# Antibody substitutions against the putative nuclease YbcO

The target is the putative nuclease YbcO from Enterobacteria phage 82.

Target sequence (residues unprefixed): MADLRKAARGRECQVRIPGVCNGNPETSVLAHIRLTGLCGTGTKPPDLIATIACSACHDEIDRRTHFVDAGYAKECALEGMARTQVIWLKEGVIKA

Starting antibody Fv (heavy chain H: and light chain L:, each numbered sequentially): VH: QVQLQESGPGLVKPSQTLSLTCSFSGFSLSTSGVAVGWIRQPSGKGLEWLAYIFHRGYTVYNPSLKSRLTISKDTSKNQVSLKITSVTAADTAVYFCARLERPAKTYWGQGTLVTVSS VL: DIQMTQSTSSLSASVGDRVTITCRASQRIGSYLAWYQQKPGKAVKLLIYYTNRLQSGVPSRFSGSGSGTDYTLTISSLQQEDFATYFCQQTGEYPFTFGQGTKLEIK

Predicted structure:
């Protein structure tokens, strides 16, 4: 398994919430998405259940900020994860 | 080459519904990272943001006007529409279509004047 | 709602002058501040976004700065085409609000 956390650095944000996203790839990290049934209490989700996110979108999807409602923030995070996985497949970072 | 063009009725009578359409090109609202909406400027007055609609239909409204506003989109036509109900003379303004993107910045159409008068 | 204040409604200046336009927020807005130029009969033009980032195609004589609640737009050497009205806008919190505008006129 490639190091997905390292691979996410310096990449364009895939969450892309208008008015929230800061557009600075230098702030991007691999942001994990907590979904019911994918990890136990107190454990982190797998690195595949994650999105490339700039610092501003990361704060928003983690609900440290509330520019958009929680449902929409989750929707953007899940879409960001799908786009991130497509990038990983195209670049051979993961294989299906 | 992003372009935004407003169309509207020019003149609307008090108590009626004002309908505006923004036709845009050079981008699609079906992709993430952008929203389209409306800003208005009454004659000789400041600018007032009204609403945005996001790529999957999420909407945000200026709370002071929310009860009278409806924003909608037609992604296949690259159009966004705004309706303002129960208009008064206070709704007389130049109405701009606007594109909000990341980072938080706004691109504007040329504007269309709407006058509310008997 | 966050109130944006441009304390000067009108400035007179000459070609070649250095001009500073100020904008103050009623609460902290971080880097979520943009500057726009409005001329009669023309589209509103984005100049600066995210406080200090110059929009593509905008001349380098324009610059932005500020933090917290106090923000400035600077034109380092005023040109004939720069006579216009300038607005700030915050996008840190809905509703997104604008300053009242500063009209820059020929002295």
């Amino acid at each position: 398994m490639a190091d997905l956390r390292k691979a996410a650095r310096g990449r364009e944000c895939q969450v892309r919430i208008p008015g929230v996203c800061n557009g600075n790839p230098e702030t991007s990290v691999l942001a994990h998405i907590r979904l019911t049934g994918l990890c136990g209490t107190g454990t982190k989700p797998p690195d595949l259940i994650a999105t490339i996110a700039c610092s501003a979108c990361h704060d928003e999807i983690d609900r440290r900020t509330h520019f958009v409602d929680a449902g929409y923030a989750k929707e953007c995070a899940l879409e960001g994860m799908a786009r991130t996985q497509v990038i990983w497949l195209k670049e051979g970072v993961i294989k299906a | 080459q992003v372009q935004l063009q407003e169309s509207g009725p020019g003149l609307v009578k008090p108590s009626q519904t004002l309908s505006l359409t923004c036709s845009f090109s050079g981008f699609s609202l079906s992709t993430s990272g952008v929203a389209v909406g409306w800003i208005r400027q009454p004659s000789g007055k400041g600018l007032e943001w009204l609403a945005y609609i996001f790529h999957r239909g999420y909407t945000v409204y200026n709370p002071s006007l929310k009860s009278r506003l409806t924003i909608s989109k037609d992604t296949s036509k690259n159009q966004v529409s705004l309706k303002i109900t129960s208009v008064t003379a206070a709704d007389t303004a130049v109405y701009f279509c606007a594109r909000l993107e990341r980072p938080a910045k706004t691109y504007w159409g040329q504007g269309t004047l709407v006058t509310v008068s008997s | 709602d966050i109130q944006m204040t441009q304390s000067t409604s009108s400035l007179s200046a000459s070609v070649g002058d250095r001009v500073t336009i100020t904008c103050r927020a009623s609460q902290r807005i971080g880097s979520y501040l943009a500057w726009y130029q409005q001329k009669p009969g023309k589209a509103v033009k984005l100049l600066i976004y995210y406080t200090n980032r110059l929009q593509s195609g905008v001349p380098s004589r324009f610059s932005g700065s500020g933090s917290g609640t106090d923000y400035t737009l600077t034109i380092s050497s005023l040109q004939q085409e720069d006579f216009a009205t300038y607005f700030c806008q915050q996008t840190g919190e809905y509703p997104f609000t604008f300053g009242q505008g500063t009209k820059l006129e020929i002295k």

Every structure and outcome here reflects a computed view of the interface, not a laboratory measurement.

## H:G33D + H:R102V

What happens when H:G33 in CDR-H1 becomes aspartate and H:R102 in CDR-H3 becomes valine? The glycine shares a backbone hydrogen bond with R16. The arginine forms a salt bridge with E12 and rests against C21 and the like-charged R16.

The result is a large predicted gain, making this the reference, the best design so far, on which trials build. H:D33 forms salt bridges with R16 and R83, while H:V102 grazes C21. Better charge matching around R16 probably helps, though neither substitution is tested alone.

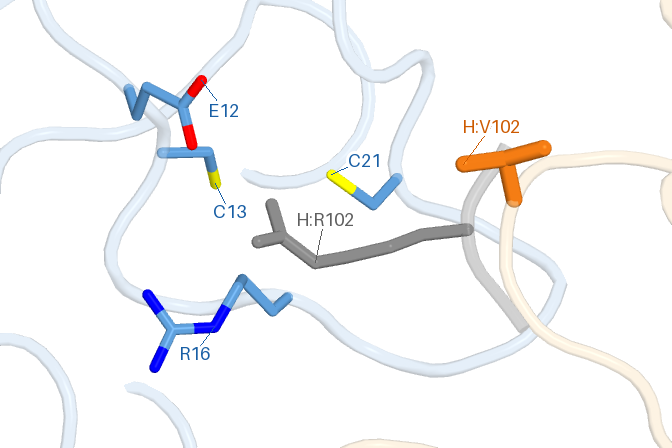
H:R102V near E12, R16 and C21, with the old side chain gray, the new one orange and target residues blue. Each close-up shows one of several predicted models, with close polar atoms joined by dashes; the text goes by what most predictions agree on, which may be fewer bonds.

## H:F54Y

What does a hydroxyl do on H:F54, a CDR-H2 ring lying against P18, V68 and Y72?

It is predicted to be helpful and joins the reference. Tyrosine keeps that packing and adds a hydrogen bond to the P18 backbone, a plausible source of the gain.

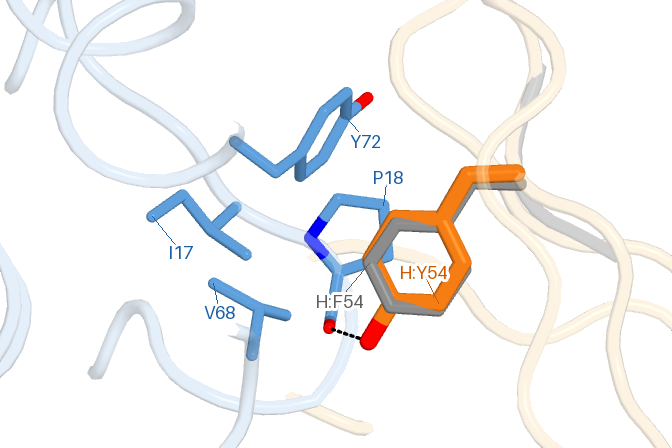
H:F54Y beside P18, V68 and Y72.

## L:Y32V

How does valine fare in place of L:Y32 in CDR-L1, which hydrogen-bonds to the V20 backbone and touches V20 and F67?

It comes out far behind in the prediction. Valine makes no lasting contact, probably for lack of reach, and H:D33 loses its salt bridges.

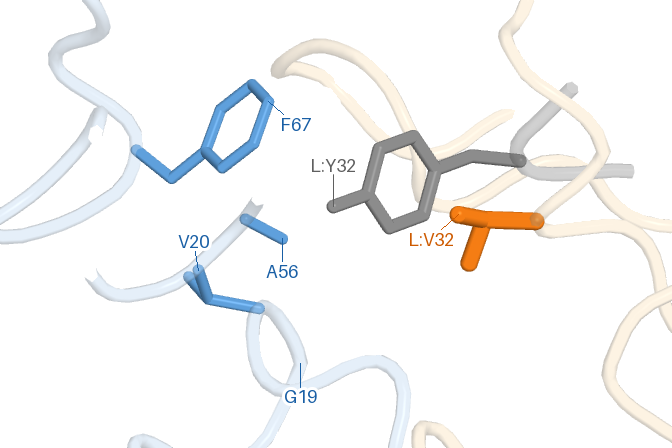
L:Y32V beside G19, V20 and F67.

## H:Y58L + H:P103L

What if both positions become leucine? H:Y58 in CDR-H2 lies against V68, D69 and Y72 and hydrogen-bonds to the D69 backbone. H:P103 in CDR-H3 touches N22.

The pair is a predicted loss. H:L103 gains a backbone hydrogen bond with C21, but H:L58 lets go of D69 and the H:D33 salt bridges disappear. Losing D69 may matter, though the substitutions cannot be judged separately.

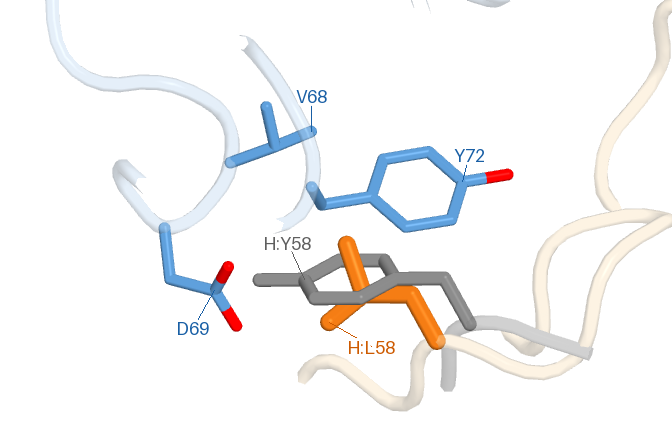
H:Y58L beside V68, D69 and Y72.

## L:R53D

What follows from reversing the charge of L:R53 in CDR-L2, which hydrogen-bonds to the N22 backbone?

The reversal is predicted to be harmful. Aspartate finds no stable partner, likely because it is short and cannot donate that bond. H:D33 again loses its salt bridges.

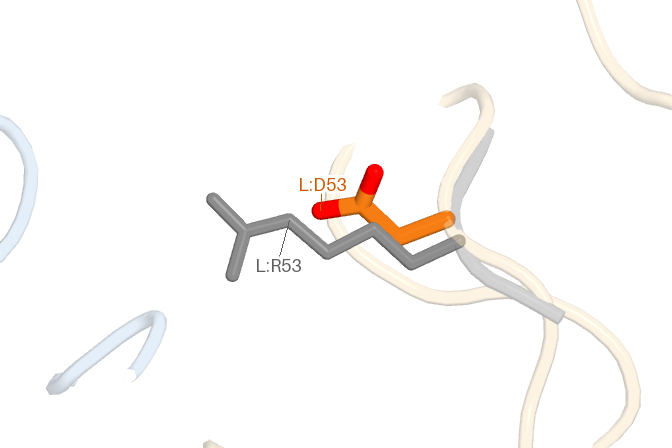
L:R53D, with the previous binder laid onto the new pose.

## H:P103E

How does glutamate compare with H:P103, which rests on N22?

It comes out ahead in the prediction and enters the reference. H:E103 touches G23 and bonds backbone to backbone with C21, while H:E101 gains a similar bond with G19. Replacing proline frees a backbone NH, which may help the two loops pair.

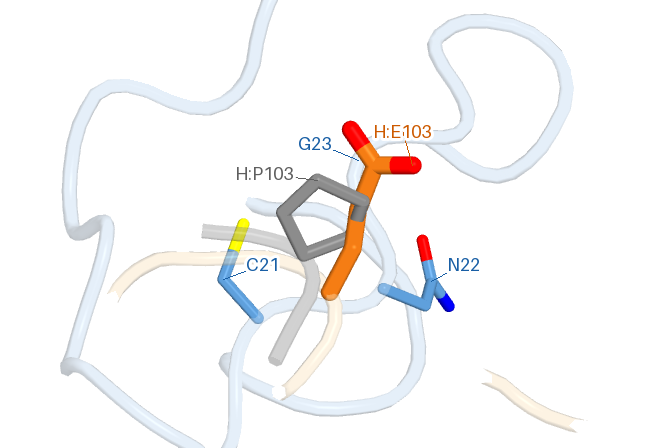
H:P103E beside C21, N22 and G23.

## H:R56V

What does valine do at H:R56 in CDR-H2? The arginine lies against Y72 and E75 on a target helix and forms salt bridges with E75 and E79.

A large predicted loss follows. Valine preserves the packing but not the salt bridges, suggesting that charge matters here.

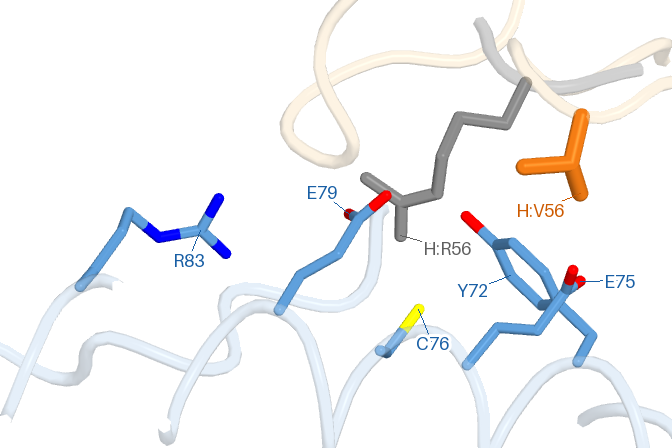
H:R56V beside Y72, E75 and E79.

## H:E103S

What if H:E103, bonded to the C21 backbone and touching G23, shrinks to serine?

The design comes out behind in the prediction. Serine keeps the C21 bond and adds one to the N22 backbone, but the G23 contact goes, and L:Y32 and L:Y94 leave F67. Glutamate apparently offers more than a free backbone NH.

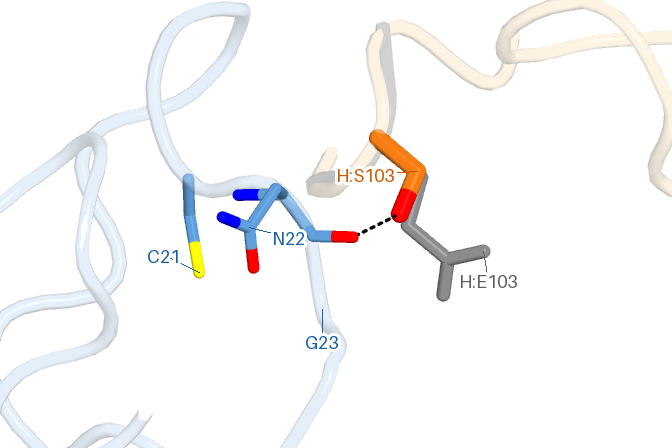
H:E103S beside C21, N22 and G23.

## H:R56N

How does a neutral polar residue fare where H:R56 pairs with E75 and E79?

Asparagine is predicted to be very harmful. It keeps the packing and hydrogen-bonds to E75, which seems a poor replacement for salt bridges.

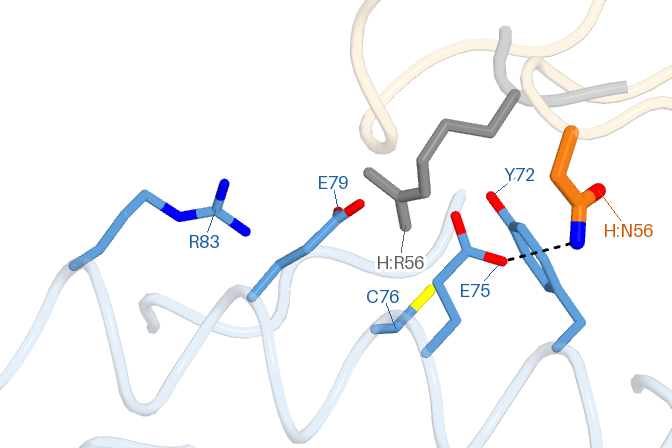
H:R56N beside Y72, E75 and E79.

## H:R56D

What happens when H:R56, the partner of E75 and E79, turns acidic?

The predicted loss is large. The complex cannot be placed reliably, so no contacts can be read, but repulsion from the two glutamates is a reasonable inference.

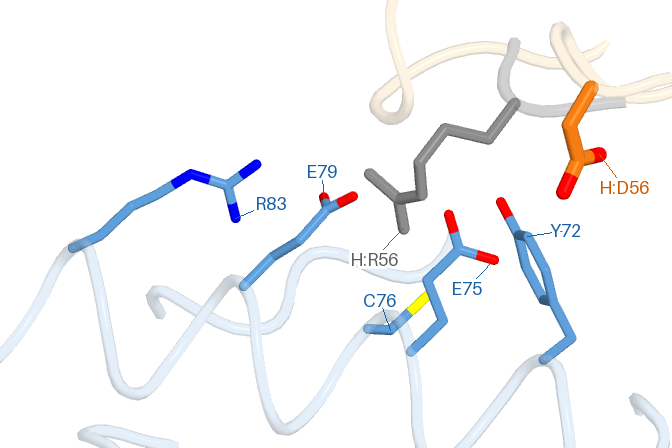
H:R56D with Y72, E75 and E79.

## H:R56G

What if the H:R56 side chain, reaching Y72, E75 and E79, is removed altogether?

Glycine comes out behind in the prediction, only brushing E75. The missing salt bridges probably account for that. The contacts do not clearly explain why it costs less than valine or asparagine.

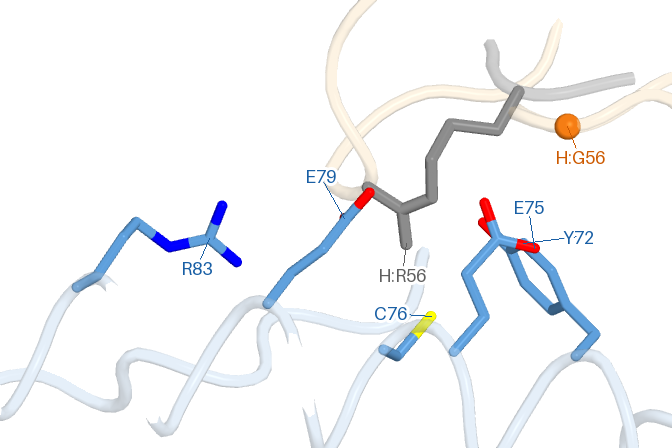
H:R56G beside Y72, E75 and E79.

## H:E103Y

How does an aromatic ring do in place of H:E103, which contacts C21 and G23?

It is predicted to be harmful. Tyrosine retains the C21 backbone bond but leans on N22 instead of G23. H:E101 loses its bond to G19 and H:D33 its bridge to R83, so the ring may shift how the loops sit.

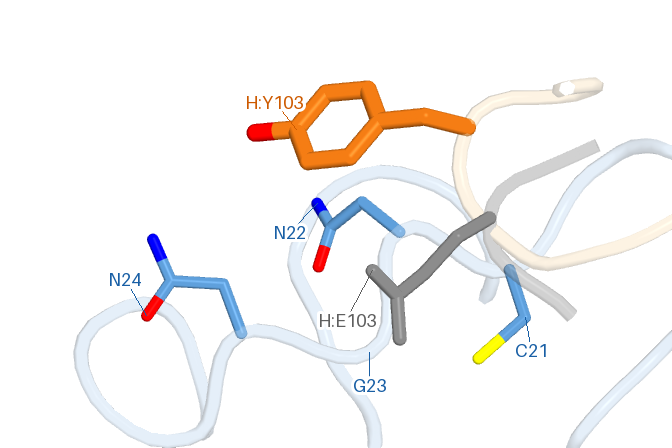
H:E103Y beside C21, N22, G23 and N24.

## H:R56W

What does tryptophan bring where H:R56 covers Y72 and pairs with E75 and E79?

It brings a large predicted loss. The ring spreads over Y72, E75, C76 and E79 and hydrogen-bonds to E79, while L:Y32 loses its packing. Broader contact apparently cannot replace the positive charge.

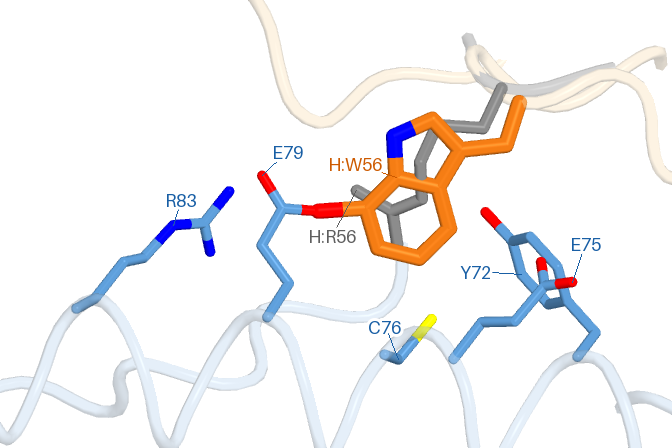
H:R56W beside Y72, E75, C76 and E79.

## H:A104T

What if H:A104 in CDR-H3, in faint contact with G19 and C21, grows to threonine?

The variant falls behind in the prediction. Threonine settles against G19, but L:Y32 loses its packing with V20 and F67, and L:Y50 leaves N22. The branched side chain may disturb the light chain's fit.

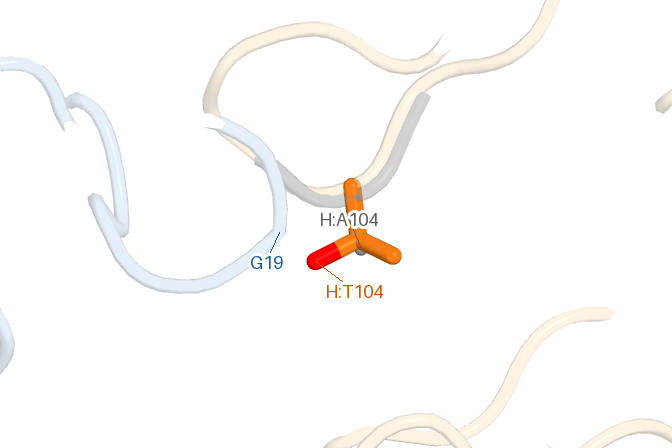
H:A104T beside G19.

## L:Y32M

How does methionine compare with L:Y32, which bonds to V20 and touches F67?

It is predicted to be harmless, with no clear gain, so the reference keeps tyrosine. Methionine only skims G19, while L:F96 picks up F67. Tyrosine's contacts therefore seem dispensable, and their loss alone cannot explain the valine result.

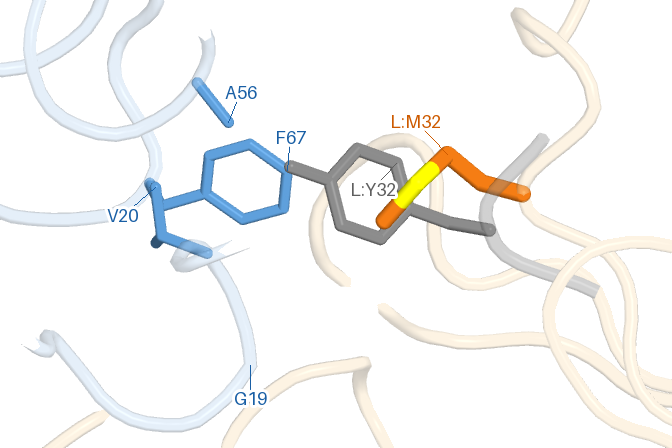
L:Y32M beside G19, V20 and F67.

## H:V102L

What does one more carbon do at H:V102, which sits against R16 and C21?

Leucine comes out far behind in the prediction. It touches the same residues, but H:D33 loses R83 and H:Y54 loses V68. Its shape may displace neighboring loops, although the local contacts do not explain so large an effect.

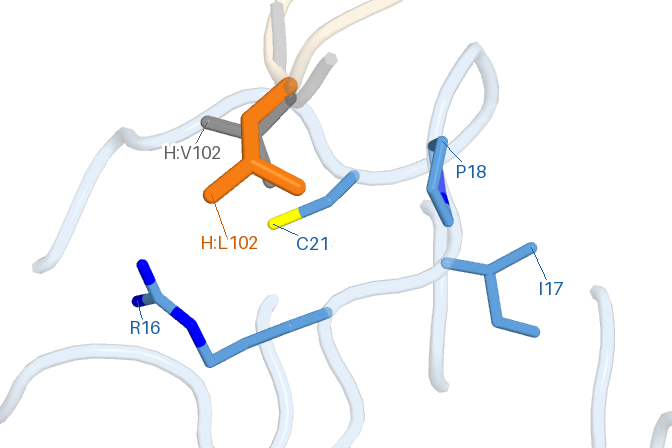
H:V102L beside R16, P18 and C21.

## H:R56L + L:Y32E

What happens when leucine replaces H:R56, paired with E75 and E79, and glutamate replaces L:Y32, against V20 and F67?

Together they give a predicted loss. H:L56 touches Y72 and E75 without salt bridges, and L:E32 holds no consistent contact. Either could contribute, and it is unclear why the pair costs less than valine at either site.

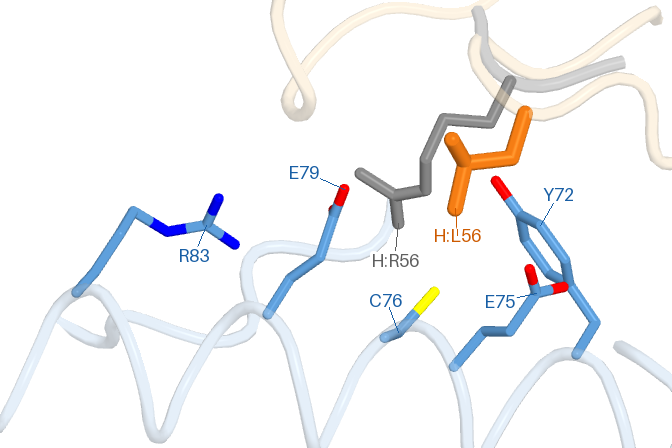
H:R56L beside Y72, E75 and E79.

## H:Y54F + H:V102K

What if H:Y54, against P18, V68 and Y72, returns to phenylalanine while H:V102, against R16 and C21, becomes lysine?

The prediction is essentially unchanged, and the reference stays. Phenylalanine keeps the same packing, and lysine touches C21 and forms a salt bridge with E12. The substitutions may both be neutral or may offset each other. Tyrosine's hydrogen bond to P18 is already absent from this reference.

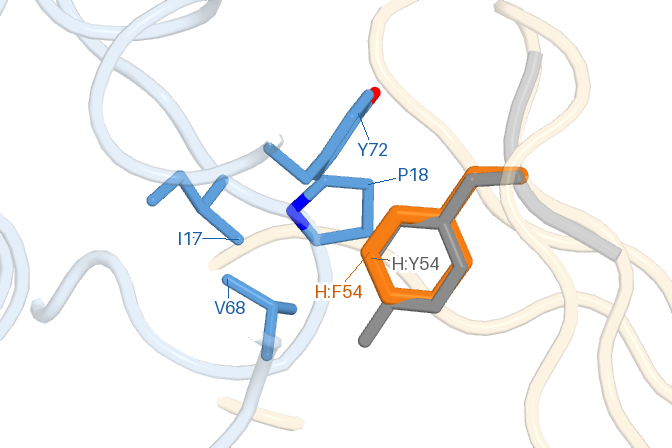
H:Y54F beside P18, V68 and Y72.

## Which design leads overall?

The best design carries H:G33D + H:F54Y + H:R102V + H:P103E. It comes out far ahead of the start in the prediction, with a confidently modelled interface.

Final sequence: VH: QVQLQESGPGLVKPSQTLSLTCSFSGFSLSTSDVAVGWIRQPSGKGLEWLAYIYHRGYTVYNPSLKSRLTISKDTSKNQVSLKITSVTAADTAVYFCARLEVEAKTYWGQGTLVTVSS VL: DIQMTQSTSSLSASVGDRVTITCRASQRIGSYLAWYQQKPGKAVKLLIYYTNRLQSGVPSRFSGSGSGTDYTLTISSLQQEDFATYFCQQTGEYPFTFGQGTKLEIK

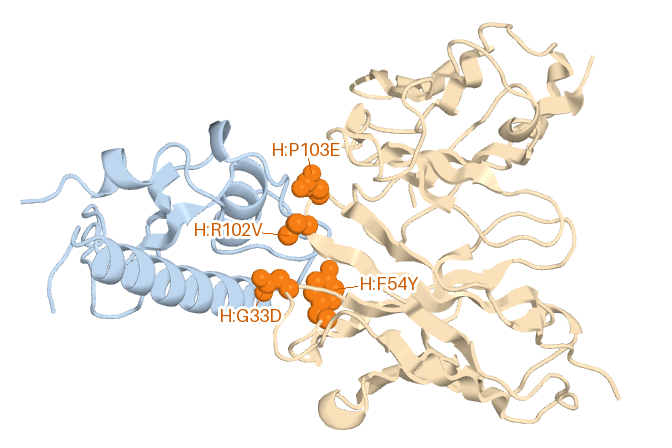
The final complex, with the target pale blue, the binder pale orange and side chains that differ from the start as orange spheres.

## What does this target want from a binder?

The predictions favor matched charges. The clearest case is H:R56 facing E75 and E79, where every replacement tried falls behind. Aspartate at H:33 complements R16 and R83, though its gain is shared with H:R102V.

Along the target loop from R16 to G23, they favor backbone pairing through H:E101 and H:E103, with glutamate preferred to proline, serine or tyrosine at H:103. Valine suits H:102, where lysine may also be tolerated, and alanine suits H:104.

Aromatic rings at H:54 and H:58 cover P18, V68 and Y72, and H:L100 lies against P18 and G19. In the light chain, L:R53 reaches the N22 backbone, L:Y94 touches F67, and L:32 accepts tyrosine or methionine.

The predictions argue against losing the positive charge at H:56, leucine at H:102, threonine at H:104, valine at L:32 and aspartate at L:53. A new local contact often comes with losses elsewhere, so each substitution is best judged across the whole interface.